A binder for this site on a Sphingomonadaceae lysozyme faces a mixed chemical problem: nonpolar side chains lie scattered among charged ones and glycine-rich loops, so it must cover greasy patches while accommodating the polar groups beside them. All structures and binding outcomes here come from computation, not measurement.

The target sequence is: MAASKKTLAGVLGSAALAALTMAGLTSWEGKRNVAYRDIVGIVTACRGTTKGVEMGRVYTDAQCDAMDSASAIEHAEGVRRCTPALTGNQLVAAVLLTYNIGVGRVGGGGYCGSTAARRFNAGDLRGGCEAFRLWNRAGGRVVQGLVNRREYERRLCLTGL

The starting design, a helical minibinder of 71 residues, is: RPLYEFDPRELRMIKGSLGGEMSFEERERFMAKVLEFAETGNVESFTDEELRLLADIVPDPEERREIFRRR

The first variant changes the binder's arginine 12 to histidine and isoleucine 14 to aspartate, and it is predicted to impair binding. In the starting design's first helix, the Arg12 backbone hydrogen-bonds to target Asn100, and Ile14 rests against target Ala138. The variant cannot be placed reliably, but putting a charge at a nonpolar contact is a plausible cost. The starting sequence remains the working design.

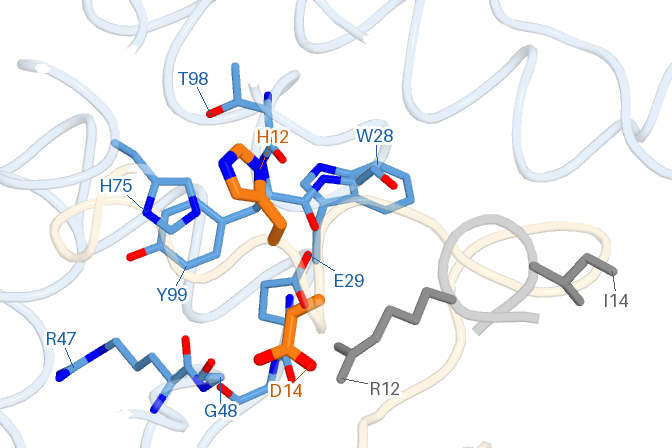
Arginine 12 to histidine and isoleucine 14 to aspartate, overlaid on the earlier pose near target Glu29, Tyr99 and Asn100, with old side chains gray, new ones orange and target residues blue. These views use one predicted model apiece and draw its polar contacts as dashes; the text goes by what most predictions agree on, which may be fewer bonds.

Changing methionine 13 to leucine and phenylalanine 24 to valine makes the design bind far better in the model. Leu13 loses a backbone hydrogen bond to target Asn100 but still lies against Asn100 and Leu146, and adds Ile101. On the second helix, Val24 keeps target Arg32 and Tyr36 and gains Gly30 and Lys31, while binder Glu28 picks up target Asp38 and Ile39. Compact, branched side chains may let the helices seat more closely, though neither substitution can be credited alone. Both enter the working design.

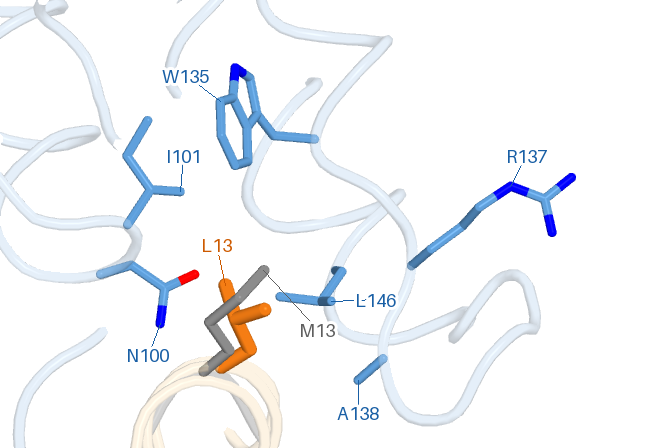
Methionine 13 to leucine, among target Asn100, Ile101 and Leu146.

For predicted binding, changing phenylalanine 6 to threonine, arginine 27 to isoleucine and glutamate 28 to aspartate is highly detrimental. Beforehand, Phe6 meets target Gly139, Arg27 hydrogen-bonds to the backbone of target Trp28, and Glu28 to that of target Ile39. No dependable pose emerges, but isoleucine has no side-chain hydrogen-bond donor, and aspartate may fall short of glutamate's partners.

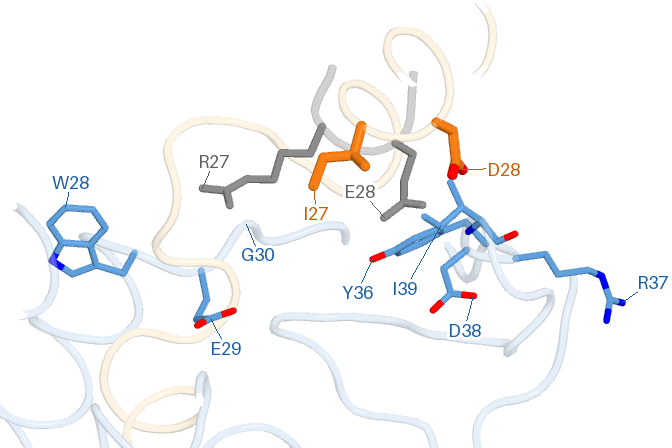
Glutamate 28 to aspartate and arginine 27 to isoleucine, overlaid on the earlier pose beside target Trp28, Tyr36 and Ile39.

A variant with leucine 13 to histidine and proline 59 to aspartate is modeled as greatly weakening binding. Leu13 had nestled among target Asn100, Ile101 and Leu146, with the loop residue Pro59 against target Arg141. The new arrangement is uncertain, though a polar ring may be a poor match for leucine's largely nonpolar niche.

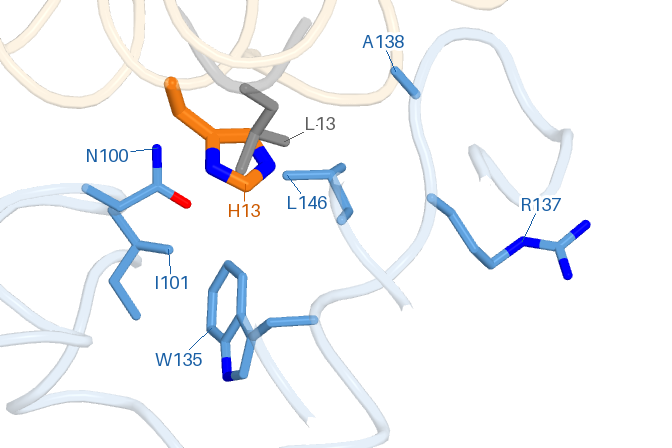
Leucine 13 to histidine, with target Asn100, Ile101 and Leu146.

Substituting glutamate 21 to alanine, valine 58 to isoleucine and glutamate 63 to leucine makes predicted binding far better. None of the new side chains, two in loops and one in the fourth helix, touches the target consistently, so their contacts do not explain the gain. Among the shifts elsewhere, binder Arg27 gains a hydrogen bond to target Tyr36, and binder Leu13 leaves target Leu146. All three substitutions are carried forward.

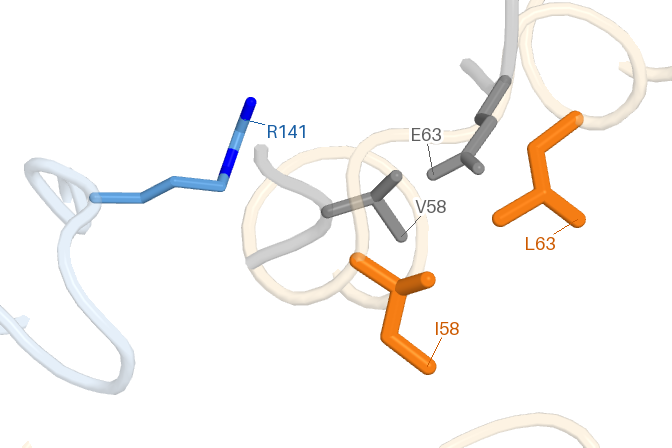
Valine 58 to isoleucine and glutamate 63 to leucine, with target Arg141.

As far as computed binding goes, leucine 13 to asparagine with glutamate 28 to threonine is very harmful. Leu13 had fitted against target Asn100, Ile101 and Ala138, whereas Asn13 only grazes that region. Thr28 just brushes target Tyr36 and gives up Asp38. These small polar side chains seem to leave both patches underfilled.

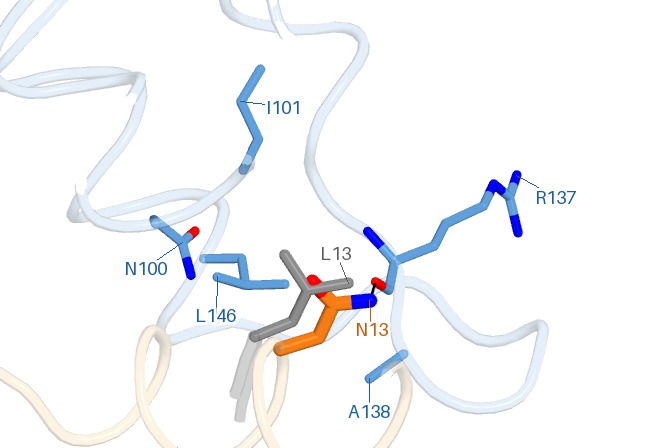
Leucine 13 to asparagine, near target Asn100, Ile101 and Ala138.

Modeling isoleucine 14 to glutamine with aspartate 56 to tyrosine suggests severely impaired binding. Asp56, in the third helix, had lain against target Val143 and Gln144, with hydrogen bonds to Arg141 and Gln144. There is no trustworthy pose to inspect, but tyrosine may crowd this stretch, and glutamine may suit target Ala138 less well than isoleucine does.

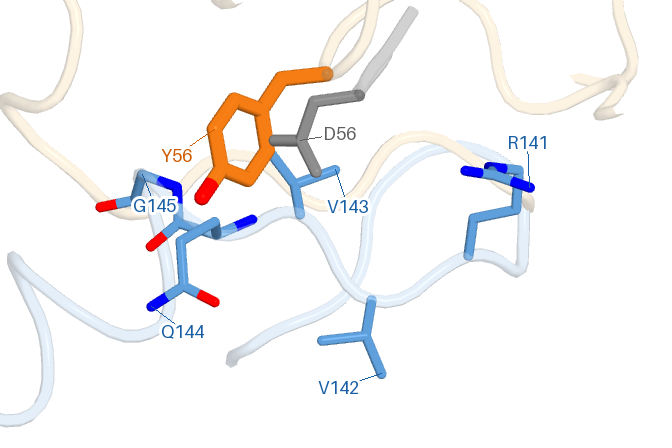
Aspartate 56 to tyrosine, overlaid on the earlier pose beside target Arg141, Val143 and Gln144.

With arginine 12 to asparagine and valine 24 to isoleucine, the design is expected to bind about the same. Position 12 keeps its hydrogen bond to target Asn100, which uses the binder's backbone and so need not depend on arginine. Ile24, branched like valine, meets the same target residues: Gly30, Lys31, Arg32 and Tyr36. The working design stays as it is.

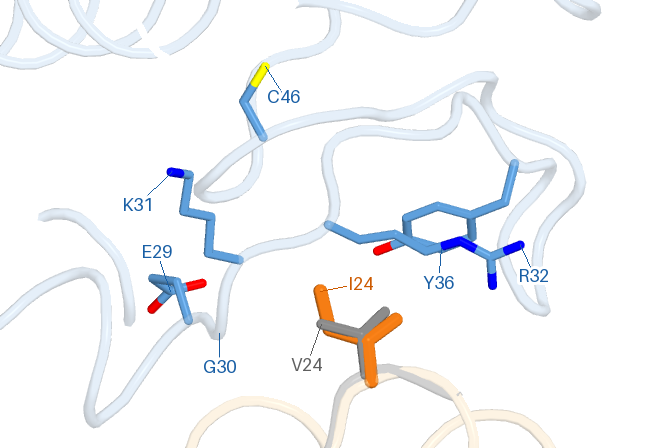
Valine 24 to isoleucine, with target Gly30, Lys31, Arg32 and Tyr36.

In terms of predicted binding, proline 8 to aspartate with leucine 13 to phenylalanine is strongly detrimental. Asp8 makes fuller contact with target Val40, and Phe13 trades target Ala138 for Trp135 and Leu146. Other contacts disappear, however, including the hydrogen bond from binder Arg27 to target Tyr36. The larger ring may gain its contacts at the expense of the overall fit.

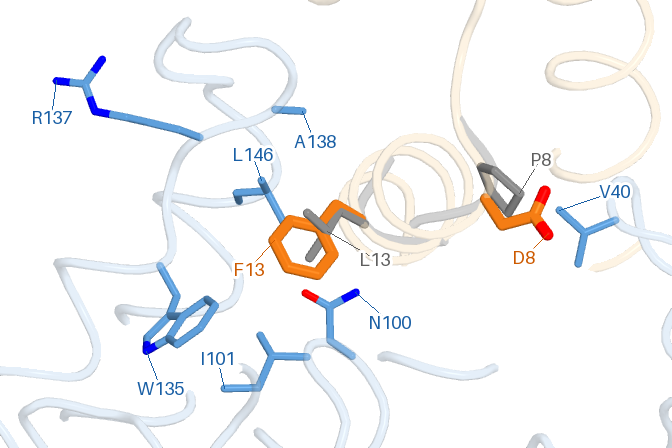
Leucine 13 to phenylalanine and proline 8 to aspartate, with target Val40, Ile101, Trp135 and Leu146.

Serine 17 to asparagine, leucine 35 to tyrosine and alanine 55 to valine are modeled together, and they appear to weaken binding sharply. Ser17 had sat against target Gly145 and Leu146, Leu35 against target Ile39, and Ala55 at the edge of target Arg141. Every replacement is larger, so crowding is plausible, although the variant's placement is unresolved.

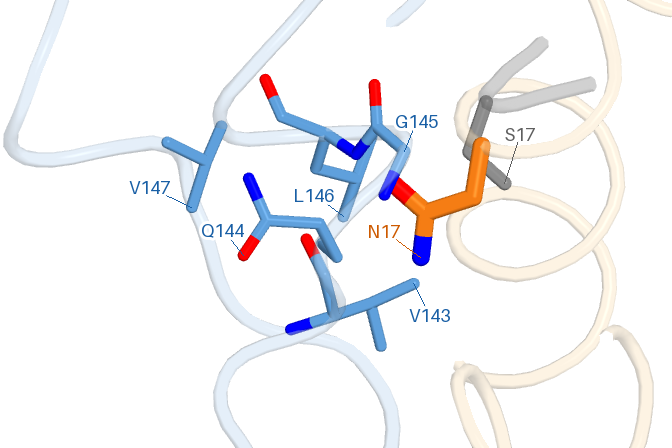
Serine 17 to asparagine, overlaid on the earlier pose by target Gly145 and Leu146.

Changing glutamate 10 to aspartate and aspartate 56 to glutamate makes the design bind better in the prediction. Asp10 stays against target Ala138 and now hydrogen-bonds to the Gly139 backbone. Glu56 preserves the contacts with target Arg141, Val143 and Gln144, and binder Ile57 now reaches Val143 too. Since the charges are unchanged, side-chain length probably makes the difference. Both substitutions join the working design.

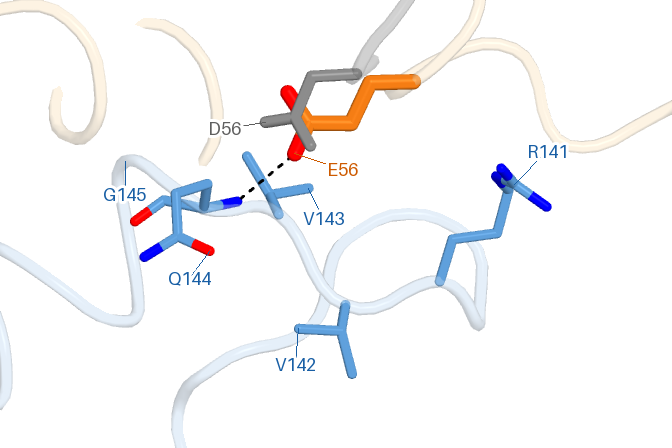
Aspartate 56 to glutamate, alongside target Arg141, Val143 and Gln144.

For modeled binding, leucine 13 to valine with serine 17 to valine is a large setback. The original residues share target Leu146, with Leu13 also touching Asn100 and Ile101. The variant finds no reliable pose; valine may be too short at position 13, or too broad at position 17 beside target Gly145.

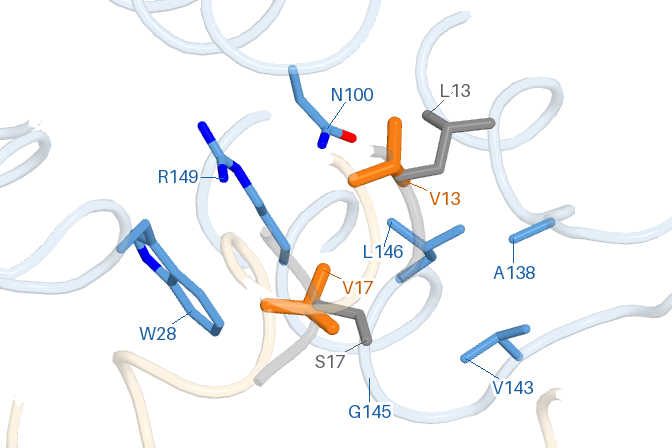
Serine 17 to valine and leucine 13 to valine, near target Asn100, Gly145 and Leu146.

A variant carrying arginine 9 to lysine and glycine 19 to serine is computed to impair binding. Lys9 loses arginine's glancing contacts around target Ile101 and Trp135, while Ser19 settles against target Trp28 and hydrogen-bonds to its backbone. Meanwhile, binder Glu56 and Ile57 both lose target Val143, which may outweigh the new bond.

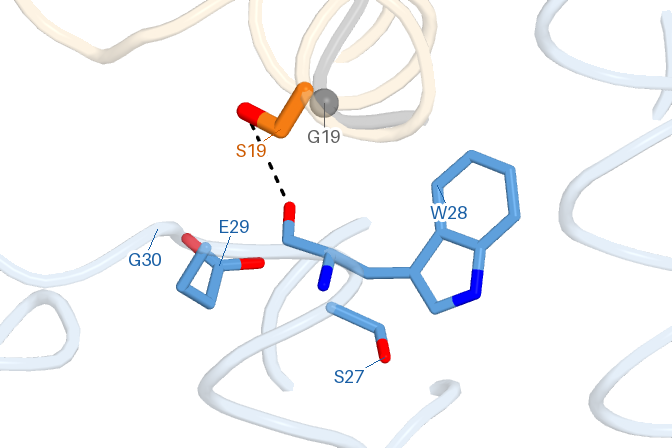
Glycine 19 to serine, beside target Ser27 and Trp28.

Substituting glutamate 25 to tyrosine and isoleucine 57 to arginine makes predicted binding far worse. Tyr25 loses a faint contact with target Arg32. Arg57 still touches target Val143, but binder Glu56 loses both that contact and its hydrogen bond to target Arg141. A long, positive side chain may unsettle this arginine-bearing loop.

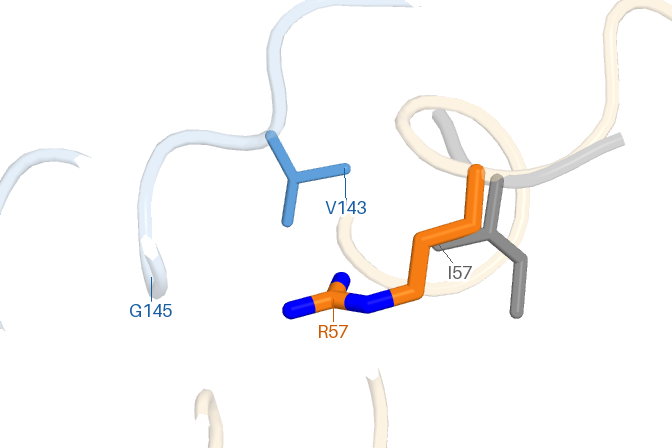
Isoleucine 57 to arginine, with target Val143 and Gly145.

As for valine 24 to leucine with glutamate 28 to aspartate, the computed effect on binding is heavily detrimental. Leu24 gains target Lys31 but leaves Gly30 and Tyr36. Asp28 forms a salt bridge with target Arg32 in place of glutamate's contacts with Tyr36, Asp38 and Ile39, and binder Lys15 loses its salt bridge to target Asp38. The new ion pair apparently cannot make up for the lost network.

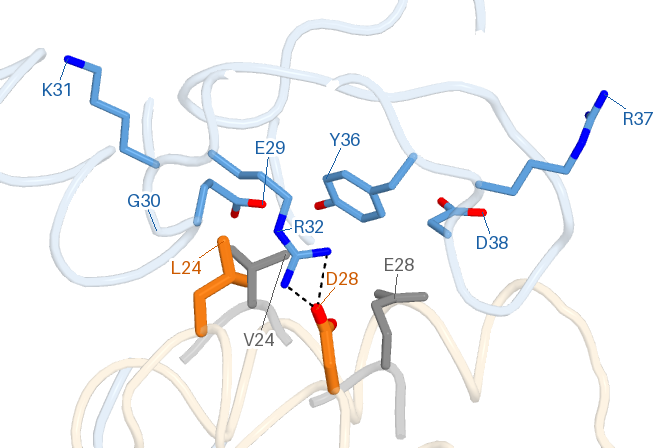
Valine 24 to leucine and glutamate 28 to aspartate, near target Arg32, Tyr36 and Asp38.

When leucine 11 to tyrosine, glycine 20 to asparagine and isoleucine 58 to valine are modeled, binding appears much weaker. All three positions had only skimmed the target. Now Tyr11 covers target Asp38, Ile39 and Val40, Asn20 hydrogen-bonds to the backbone of target Thr26 and Ser27, and Val58 remains marginal. Yet binder Arg27 loses its hydrogen bonds to target Glu29 and Tyr36, suggesting that the additions displace more valuable interactions.

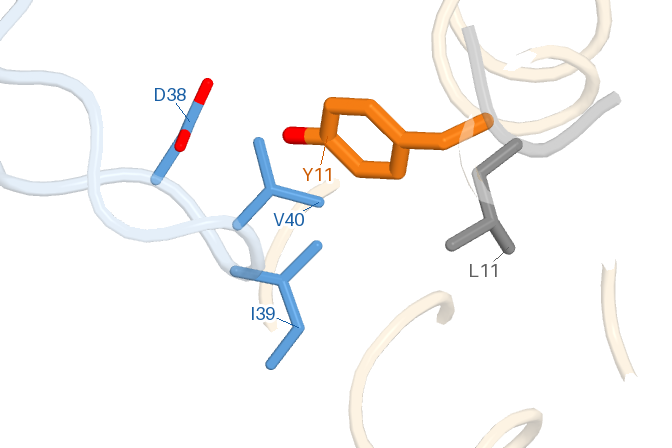
Leucine 11 to tyrosine, with target Asp38, Ile39 and Val40.

The best design overall carries Asp10, Leu13, Ala21, Val24, Glu56, Ile58 and Leu63. Its interface is modeled with confidence, and it is predicted to bind far better than the starting design.

Its sequence is: RPLYEFDPRDLRLIKGSLGGAMSVEERERFMAKVLEFAETGNVESFTDEELRLLAEIIPDPELRREIFRRR

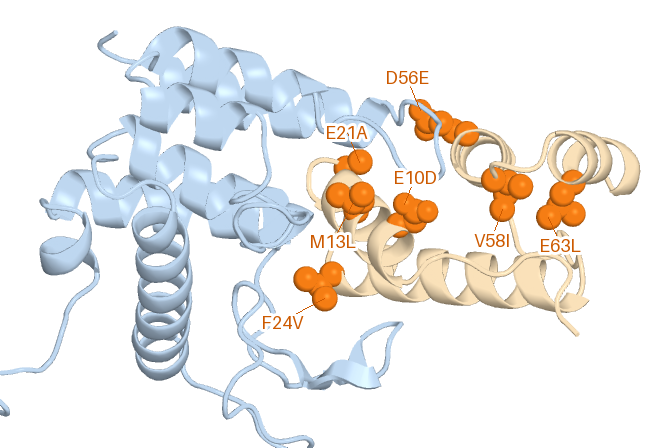
The whole final complex, with the target pale blue, the binder pale orange and side chains that differ from the start as orange spheres.

The predictions favor a close fit across several patches, though substitutions always come in groups, so each positional preference is an inference. On the binder's first helix, they favor a medium-sized aliphatic Leu13 against target Asn100, Ile101 and Leu146, a nonpolar Ile14 and a short acidic Asp10 at target Ala138, and a small Ser17 beside target Gly145. On the second helix, they favor valine or isoleucine at position 24, with the long, hydrogen-bonding Arg27 and Glu28 around target Tyr36. On the third, they favor an acidic Glu56 and a nonpolar Ile57 along target Val143.

The same predictions argue against polar, aromatic or shorter replacements for the binder's Leu13, polar residues at position 14, a shorter side chain at 28, extra bulk at 17, tyrosine at 56 and arginine at 57. They also disfavor new contacts that come at the cost of those around target Tyr36 and Val143.